Designing a minibinder for a Diacronema lutheri CS domain-containing protein

A tryptophan on a beta strand is the landmark of this site on a CS domain-containing protein from Diacronema lutheri. A phenylalanine follows it, and charged loops lie nearby. Every structure and outcome here is a computer's prediction, with nothing measured in a lab.

Target sequence: MSATVHWAQRAGTVYLTWEYVAAKDVTVTLSDAALSFSATVGDKQLAMADMALGGAIVPAESKWFANDRCVQAILKKAKVEWWDKLCADRAFKPFVKPDWSRWVEEDDAEYAGRINGIDFDGAGGDWDDEADSDDDDVPLDDLDVSVPKEPQ

Starting binder, 84 residues: STSTADALEAFLEELREEVEEINRSPDSITIRLAADDVDPDELDDRIMEFLIDVLPADMNVIVRAYEEDDRNVLRVTFRRTSSS

Backbone model:
């Protein structure tokens, strides 16, 4: 049975959530550009096998957590860039949903980073990778306060 | 070189009003909650928020709640990035 994932992103990070209660035998496997998920919920086996990602990641810097309410993963992007889709393979389209609670549009993250540039060193707030470089109005955005991970 | 389990244990020591007993094994920490008035889901959330800040990149965590001897218990299991 195919699993459904909710996703959101930032320039350097992808957030994934599988909202399954009391999932057992959870396995999340990462490669440079693909993800597999499996779990048992009740008597059902849920899986996403070799889901190709919208860009490359760094598995050794990516992590996942599971509890009785969900499984979450935080993927480190190999390049600081916004992805068009989590997965371009149409076979996965019905099983990939936005995580509206974490969702930020690329343009809004750029503007919010300039306004909320008080989240230092990625240690503040909910999302450490909100740092976007704004290139159109103030020298202060070249401060690196938000980590200029996205030179373009 | 503080391990993630050491860091979690130190964090839990600050929660003595909520945590009755902590037992450590090689890959897990088991937390017996004080009395019925401690919400295991709330403590689970606080543990996860703490661990996000201190987990090494290659470590993953599973938190399970269950009941033992009429008390809520949380088991926090650590796994290295797995695979084979």
């Amino acid at each position: 049975m195919s699993a459904t994932v909710h996703w959101a992103q930032r320039a350097g990070t992808v957030y994934l959530t599988w909202e399954y209660v009391a999932a057992k035998d959870v396995t999340v496997t990462l490669s440079d550009a693909a993800l597999s998920f499996s779990a048992t919920v009740g008597d059902k086996q849920l899986a996403m096998a070799d889901m190709a990602l919208g860009g490359a990641i760094v598995p050794a810097e990516s992590k996942w957590f599971a509890n009785d309410r969900c499984v979450q993963a935080i993927l480190k992007k190999a390049k600081v860039e916004w992805w068009d889709k989590l997965c371009a393979d149409r076979a996965f389209k019905p099983f990939v949903k936005p995580d509206w609670s974490r969702w930020v549009e690329e343009d809004d993250a750029e503007y919010a980073g300039r306004i909320n540039g008080i989240d230092f060193d990625g240690a503040g707030g909910d999302w450490d990778d909100e740092a976007d470089s704004d290139d159109d109005d103030v020298p202060l955005d070249d401060l690196d306060v938000s980590v200029p991970k996205e030179p373009q | 070189s503080t391990s993630t389990a050491d860091a979690l244990e130190a964090f839990l020591e600050e929660l003595r009003e909520e945590v009755e007993e902590i037992n450590r094994s090689p890959d897990s920490i088991t937390i017996r909650l004080a009395a019925d008035d401690v919400d295991p889901d709330e403590l689970d959330d606080r543990i996860m928020e703490f661990l996000i800040d201190v987990l090494p990149a290659d470590m993953n965590v599973i938190v399970r709640a269950y009941e033992e001897d009429d008390r809520n218990v949380l088991r926090v299991t650590f796994r290295r990035t797995s695979s084979s």

The binder's third strand pairs with the target's strand at W64 and A66, while its second helix covers the target's F65 and reaches N67 and R69. Each round edits the parent sequence, the best binder up to that point.

Round 1 makes D41→P/D44→E/V61→I. In the binder's second helix, D41 grazes the target's R69, and D44 hydrogen-bonds to N67 and salt-bridges R69. Binder V61 pairs its backbone with the target's W64 and A66. True or false: this variant is predicted to bind less tightly than its parent? True, and it is dropped. No reliable pose emerges. Proline may disturb the helix, but the edits cannot be separated.

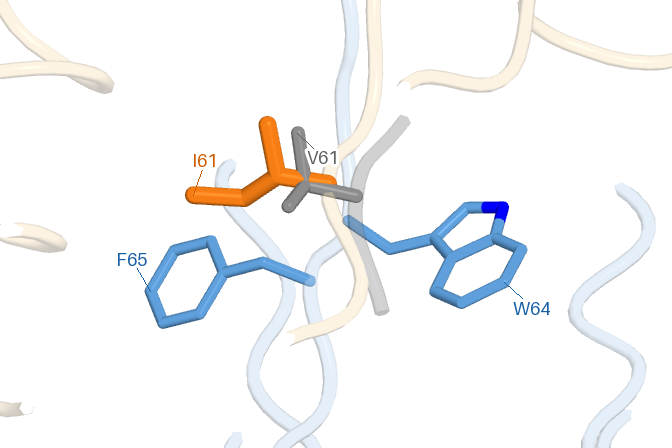
V61→I near the target's W64 and F65, with the old side chain gray, the new one orange and target residues blue. These views use one predicted model apiece and draw its polar contacts as dashes; the text goes by what most predictions agree on, which may be fewer bonds.

Round 2 makes D45→Y/N60→V/R64→L. Binder D45 salt-bridges the target's R69, and binder N60 hydrogen-bonds to the backbone of the target's W64. Binder R64 bonds to the target's A23 and N67 backbones and salt-bridges D68. Would this swap be a predicted upgrade? No, a large downgrade, with no trustworthy placement. Removing so many polar partners probably costs too much.

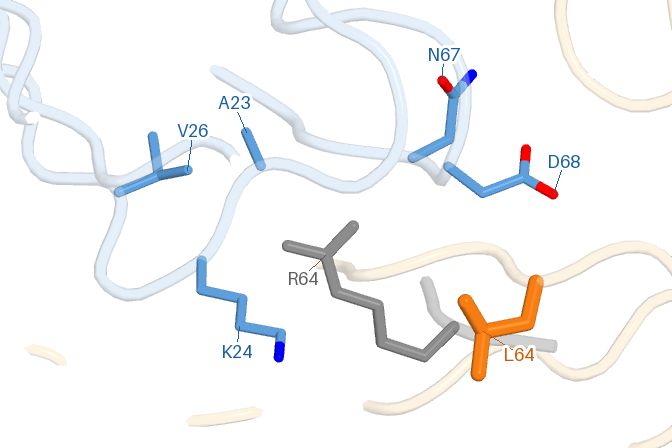
R64→L beside the target's A23, N67 and D68.

Round 3 makes A5→P/D44→E/V61→A. Binder A5, in the first helix, has no lasting target contact, D44 holds the target's N67 and R69, and binder V61 joins the strand pairing. Is predicted binding better, or not? It is much worse, and the pose is uncertain. A helical proline or the longer acid could be responsible.

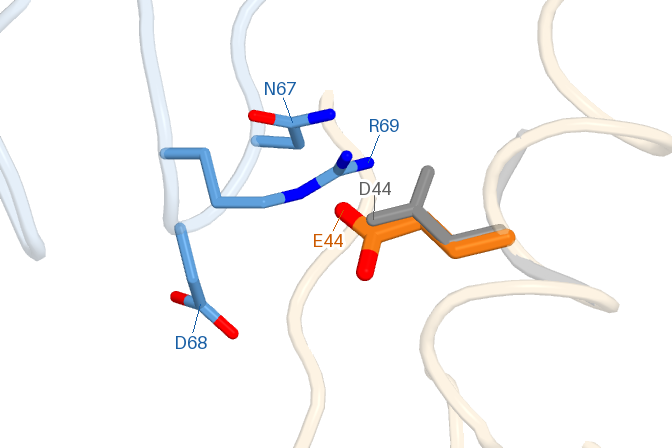
D44→E, overlaid on the parent's pose, with the target's N67, D68 and R69.

Round 4 makes D41→E/V61→Q/I62→L. Binder D41 skims the target's R69, while binder V61 and I62 meet the target's W64 and A66 through backbone and side chain respectively. True or false: computed binding weakens? True, greatly, and no dependable pose remains. Losing beta-branched residues, which favor strands, may loosen the pairing.

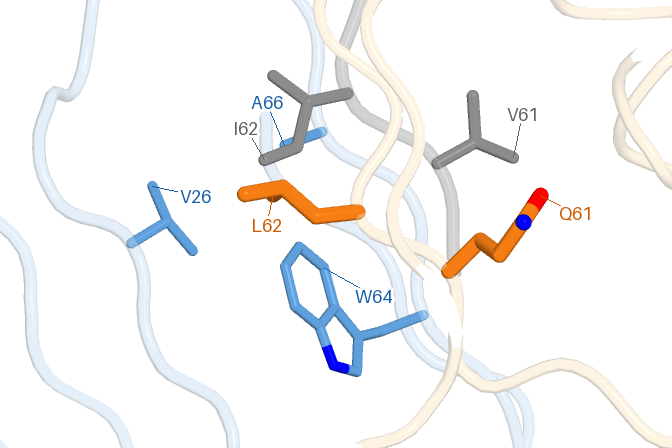
I62→L/V61→Q, overlaid on the parent's pose, near the target's V26, W64 and A66.

Round 5 makes E9→D/E13→R/D58→G. Binder E9 and E13 sit in the first helix without steady target contacts, and D58, in the loop before the third strand, brushes the target's A60. Would these edits be an upgrade in modelled binding? Yes, and this becomes the parent sequence. Binder G58 lightly meets the target's A60 and S62, while the helix positions stay uninvolved. Glycine may ease the loop's approach, though no edit can be credited alone.

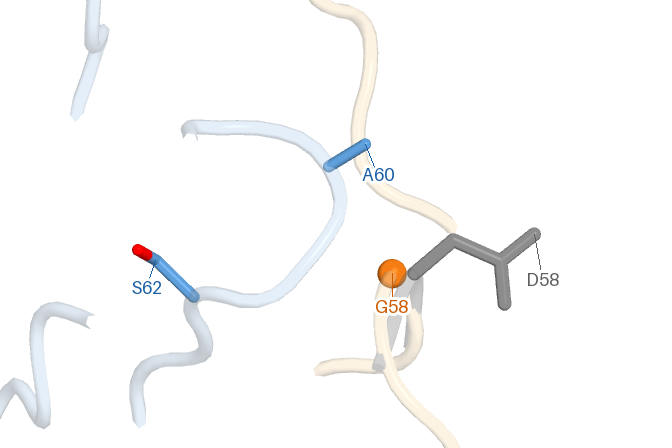
D58→G beside the target's A60 and S62.

Round 6 makes D41→E/R64→S/A65→V. Binder D41 now salt-bridges the target's R69, binder R64 holds the target's A23, N67 and D68, and binder A65 bonds to D68 through its backbone. Is expected binding better, or not? It is worse, so the parent stays. Binder E41 loses the salt bridge and S64 only grazes the target's D68. Binder V65 adds contact with D68, and small gains appear elsewhere, but the lost polar bonds seem to matter more.

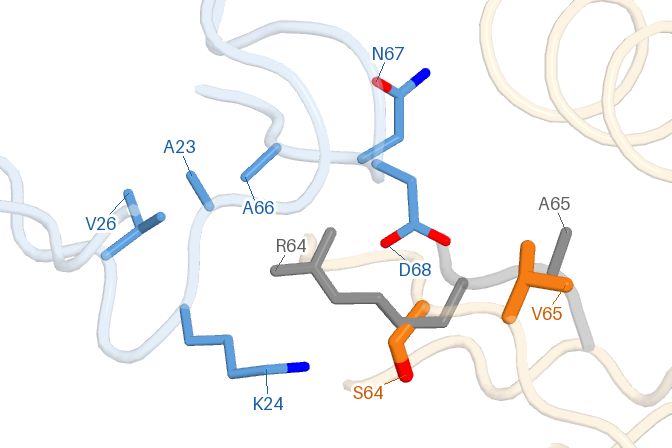
R64→S/A65→V near the target's A23, N67 and D68.

Round 7 makes N60→S in the third strand, where the asparagine rests against the target's W64 and bonds to its backbone. True or false: the variant is predicted to bind less tightly? False; binding is roughly equal, and the parent is kept. Serine preserves those contacts and adds a hydrogen bond to the tryptophan, while binder G58 pairs with the target's S62. Either small, neutral polar residue apparently serves.

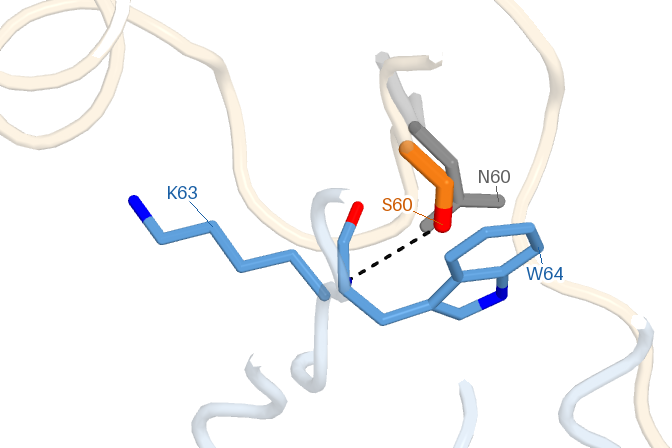
N60→S beside the target's K63 and W64.

Round 8 makes A57→P/G58→Q/I62→T. In the binder's loop, A57 leans on the target's E61 and G58 skims the target's A60 and S62. Binder I62 lies against the target's W64. Would this be a predicted upgrade? No, a steep downgrade, without a reliable pose. A stiffer loop and a more polar neighbor for the tryptophan are both plausible causes.

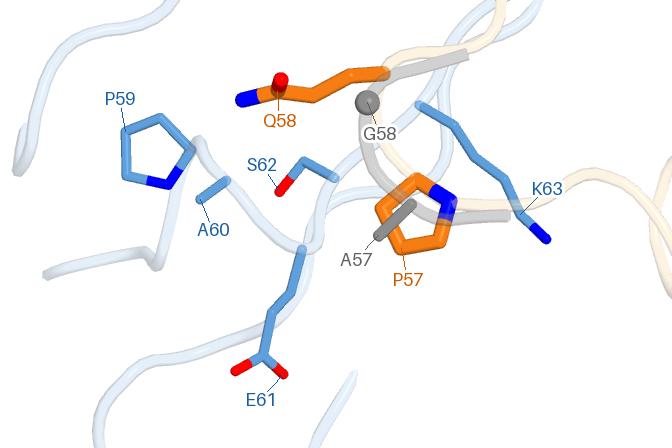
A57→P/G58→Q along the target's P59 to K63.

Round 9 makes I62→M alone, changing a strand residue that lies against the target's W64. Is modelled binding better, or not? It is far worse. Methionine still touches the tryptophan, so the contacts do not explain the drop. Isoleucine's rigid, branched shape may support the strand better.

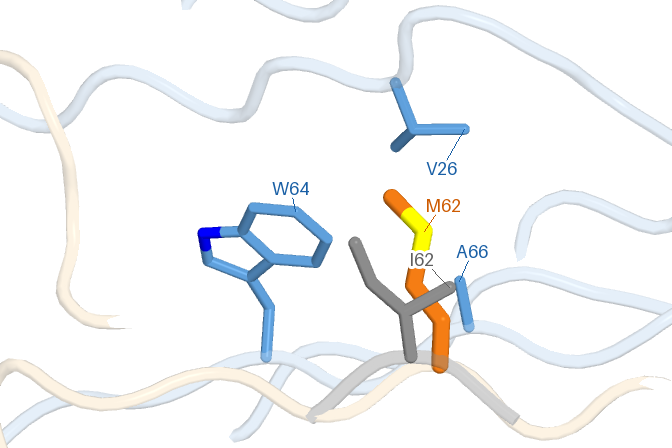
I62→M near the target's V26, W64 and A66.

Round 10 makes A57→G, removing the loop methyl group that leans on the target's E61. True or false: predicted binding weakens? False; it is much tighter, giving a new parent sequence. Glycine only skims the target's A60 to K63, but its neighbors engage. Binder G58 and M59 pair backbones with the target's S62 and W64 respectively, and binder L51 reaches the target's F65, although binder N60 loses its hydrogen bond. The flexible loop probably lets the strand pairing extend.

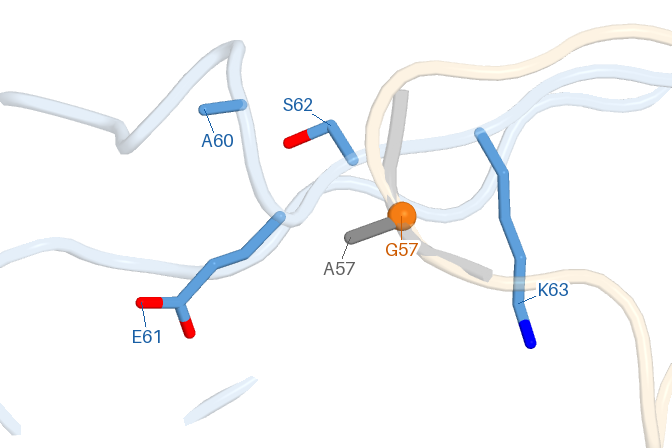
A57→G, with the old binder overlaid on the new pose, beside the target's A60 to K63.

Round 11 makes N60→D, adding charge where the asparagine rests on the target's W64. Would that be an upgrade in computed binding? No, a large downgrade. Aspartate hydrogen-bonds to the tryptophan, but binder M59 loses its backbone pairing there. Since serine was tolerated in an earlier parent, the negative charge is the likely problem.

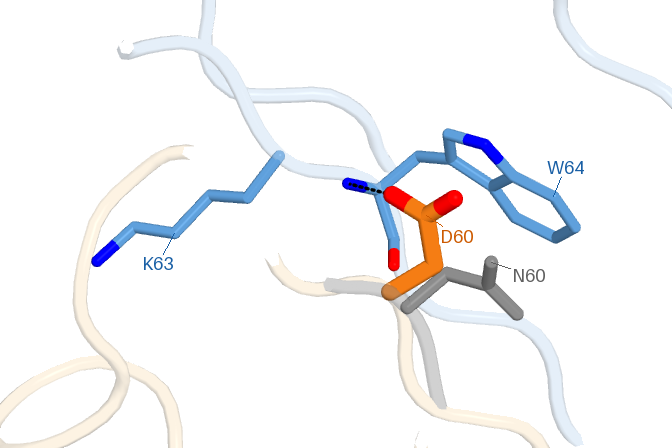
N60→D beside the target's K63 and W64.

Round 12 makes E21→R in the binder's first strand, where the glutamate has no lasting target contact. Is predicted binding better, or not? It is essentially unchanged, and the parent stays. Arginine finds no partner either, which probably explains why reversing the charge matters so little.

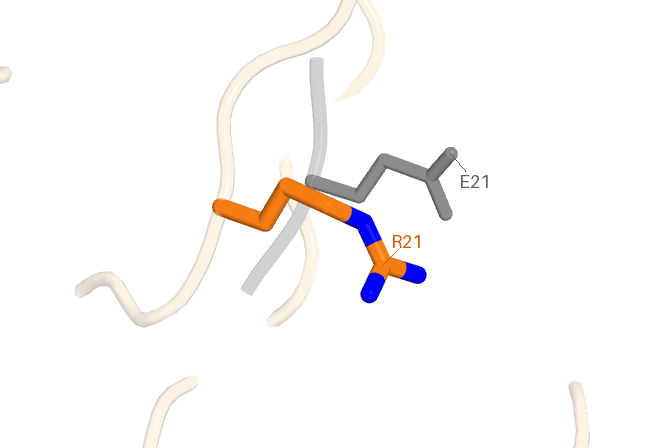
E21→R, with no target residue close enough to draw.

Round 13 makes G58→I in the loop, where glycine now pairs its backbone with the target's A60 and S62. True or false: the variant is expected to bind less tightly? True, by a wide margin. Isoleucine presses against the target's P59 and A60 and keeps the A60 bond, but loses the one to S62. Binder I62 also leaves the target's W64, though binder V63 and T81 gain contacts. A side chain here likely distorts the close backbone fit.

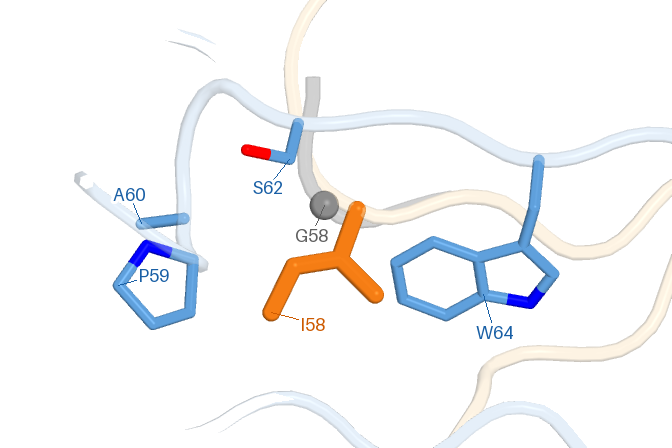
G58→I among the target's P59, A60, S62 and W64.

Round 14 makes I22→A/I52→E/V61→A. Binder I22, in the first strand, has no steady target contact. Binder I52, in the second helix, touches the target's F65 and I74 and bonds to K63 through its backbone. Binder V61 pairs with the target's strand and touches F65. Would this be a predicted upgrade? Yes, and it becomes the parent sequence. Binder E52 keeps the isoleucine's contacts and adds a salt bridge to the target's R102. Binder A61 keeps the pairing but leaves F65, while binder M48 and L51 gain contacts. The salt bridge is a plausible contributor, though untested alone. V61→A also appeared in round 3, so it need not have caused that decline.

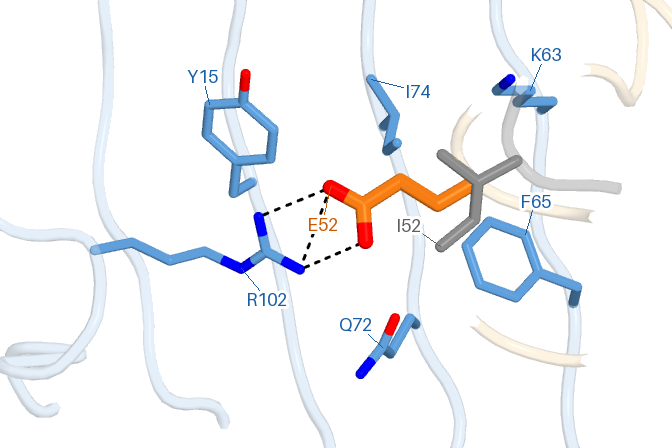
I52→E near the target's K63, F65, I74 and R102.

Round 15 makes L55→Y/G58→T/R64→E. In the binder's loop, L55 lies against the target's K63 and F65, and G58 pairs with the target's A60 and S62. Binder R64 holds the target's A23, N67 and D68. Is modelled binding better, or not? It is far worse. The pose shifts, none of the new residues keeps a steady contact, and binder M59 loses its pairing. Loop crowding and repulsion between glutamate and the target's D68 may both contribute.

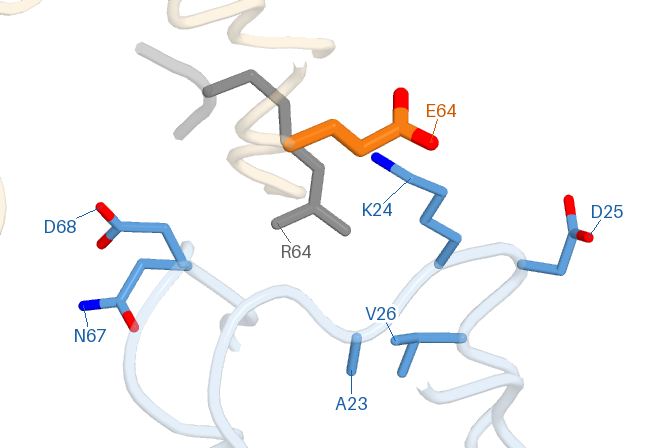
R64→E near the target's A23, N67 and D68.

Round 16 makes L51→F/V54→W/N60→D. In the second helix, binder L51 touches the target's F65 and bonds to K63 through its backbone, and V54 grazes K63. Binder N60 rests on the target's W64. True or false: predicted binding weakens? True, sharply, with no credible placement. N60→D was already costly alone, so the aromatics' share is unknown.

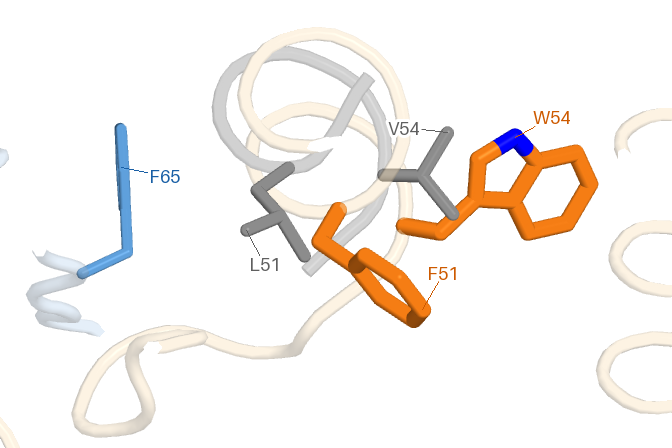
L51→F/V54→W, overlaid on the parent's pose, near the target's F65.

The best design comes from round 14 and carries E9→D/E13→R/I22→A/I52→E/A57→G/D58→G/V61→A. Its interface is confidently modelled, and it is predicted to bind far better than the start.

Final binder: STSTADALDAFLRELREEVEEANRSPDSITIRLAADDVDPDELDDRIMEFLEDVLPGGMNAIVRAYEEDDRNVLRVTFRRTSSS

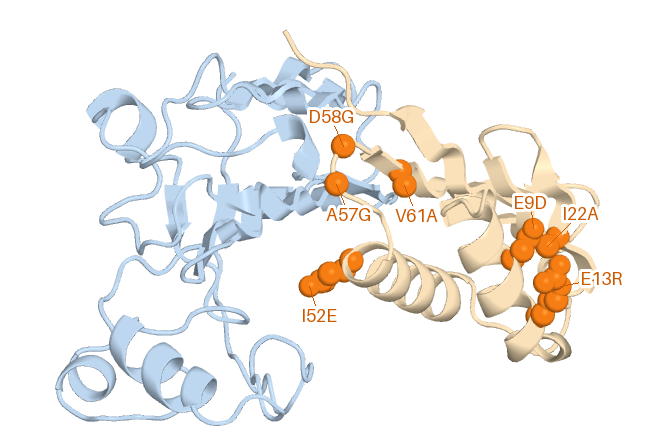
The final complex, with the target pale blue, the binder pale orange and side chains that differ from the start as orange spheres.

The predictions favor a binder that pairs its backbone along the target from A60 to A66, using glycines at binder positions 57 and 58 to lead into the third strand. Beside the target's W64, they favor isoleucine at binder position 62 and a small, neutral polar residue at 60. Binder M48, L51 and L55 cover the target's F65 with flexible, nonaromatic side chains.

Complementary charges surround this core: binder D44 and D45 face the target's R69, binder E52 faces R102, and binder R64 faces D68. These pairings were edited only in combinations, so their individual worth is less certain. The clearest things to avoid in the binder are bulk at position 58, aspartate at 60 and methionine at 62, each predicted to weaken binding greatly on its own.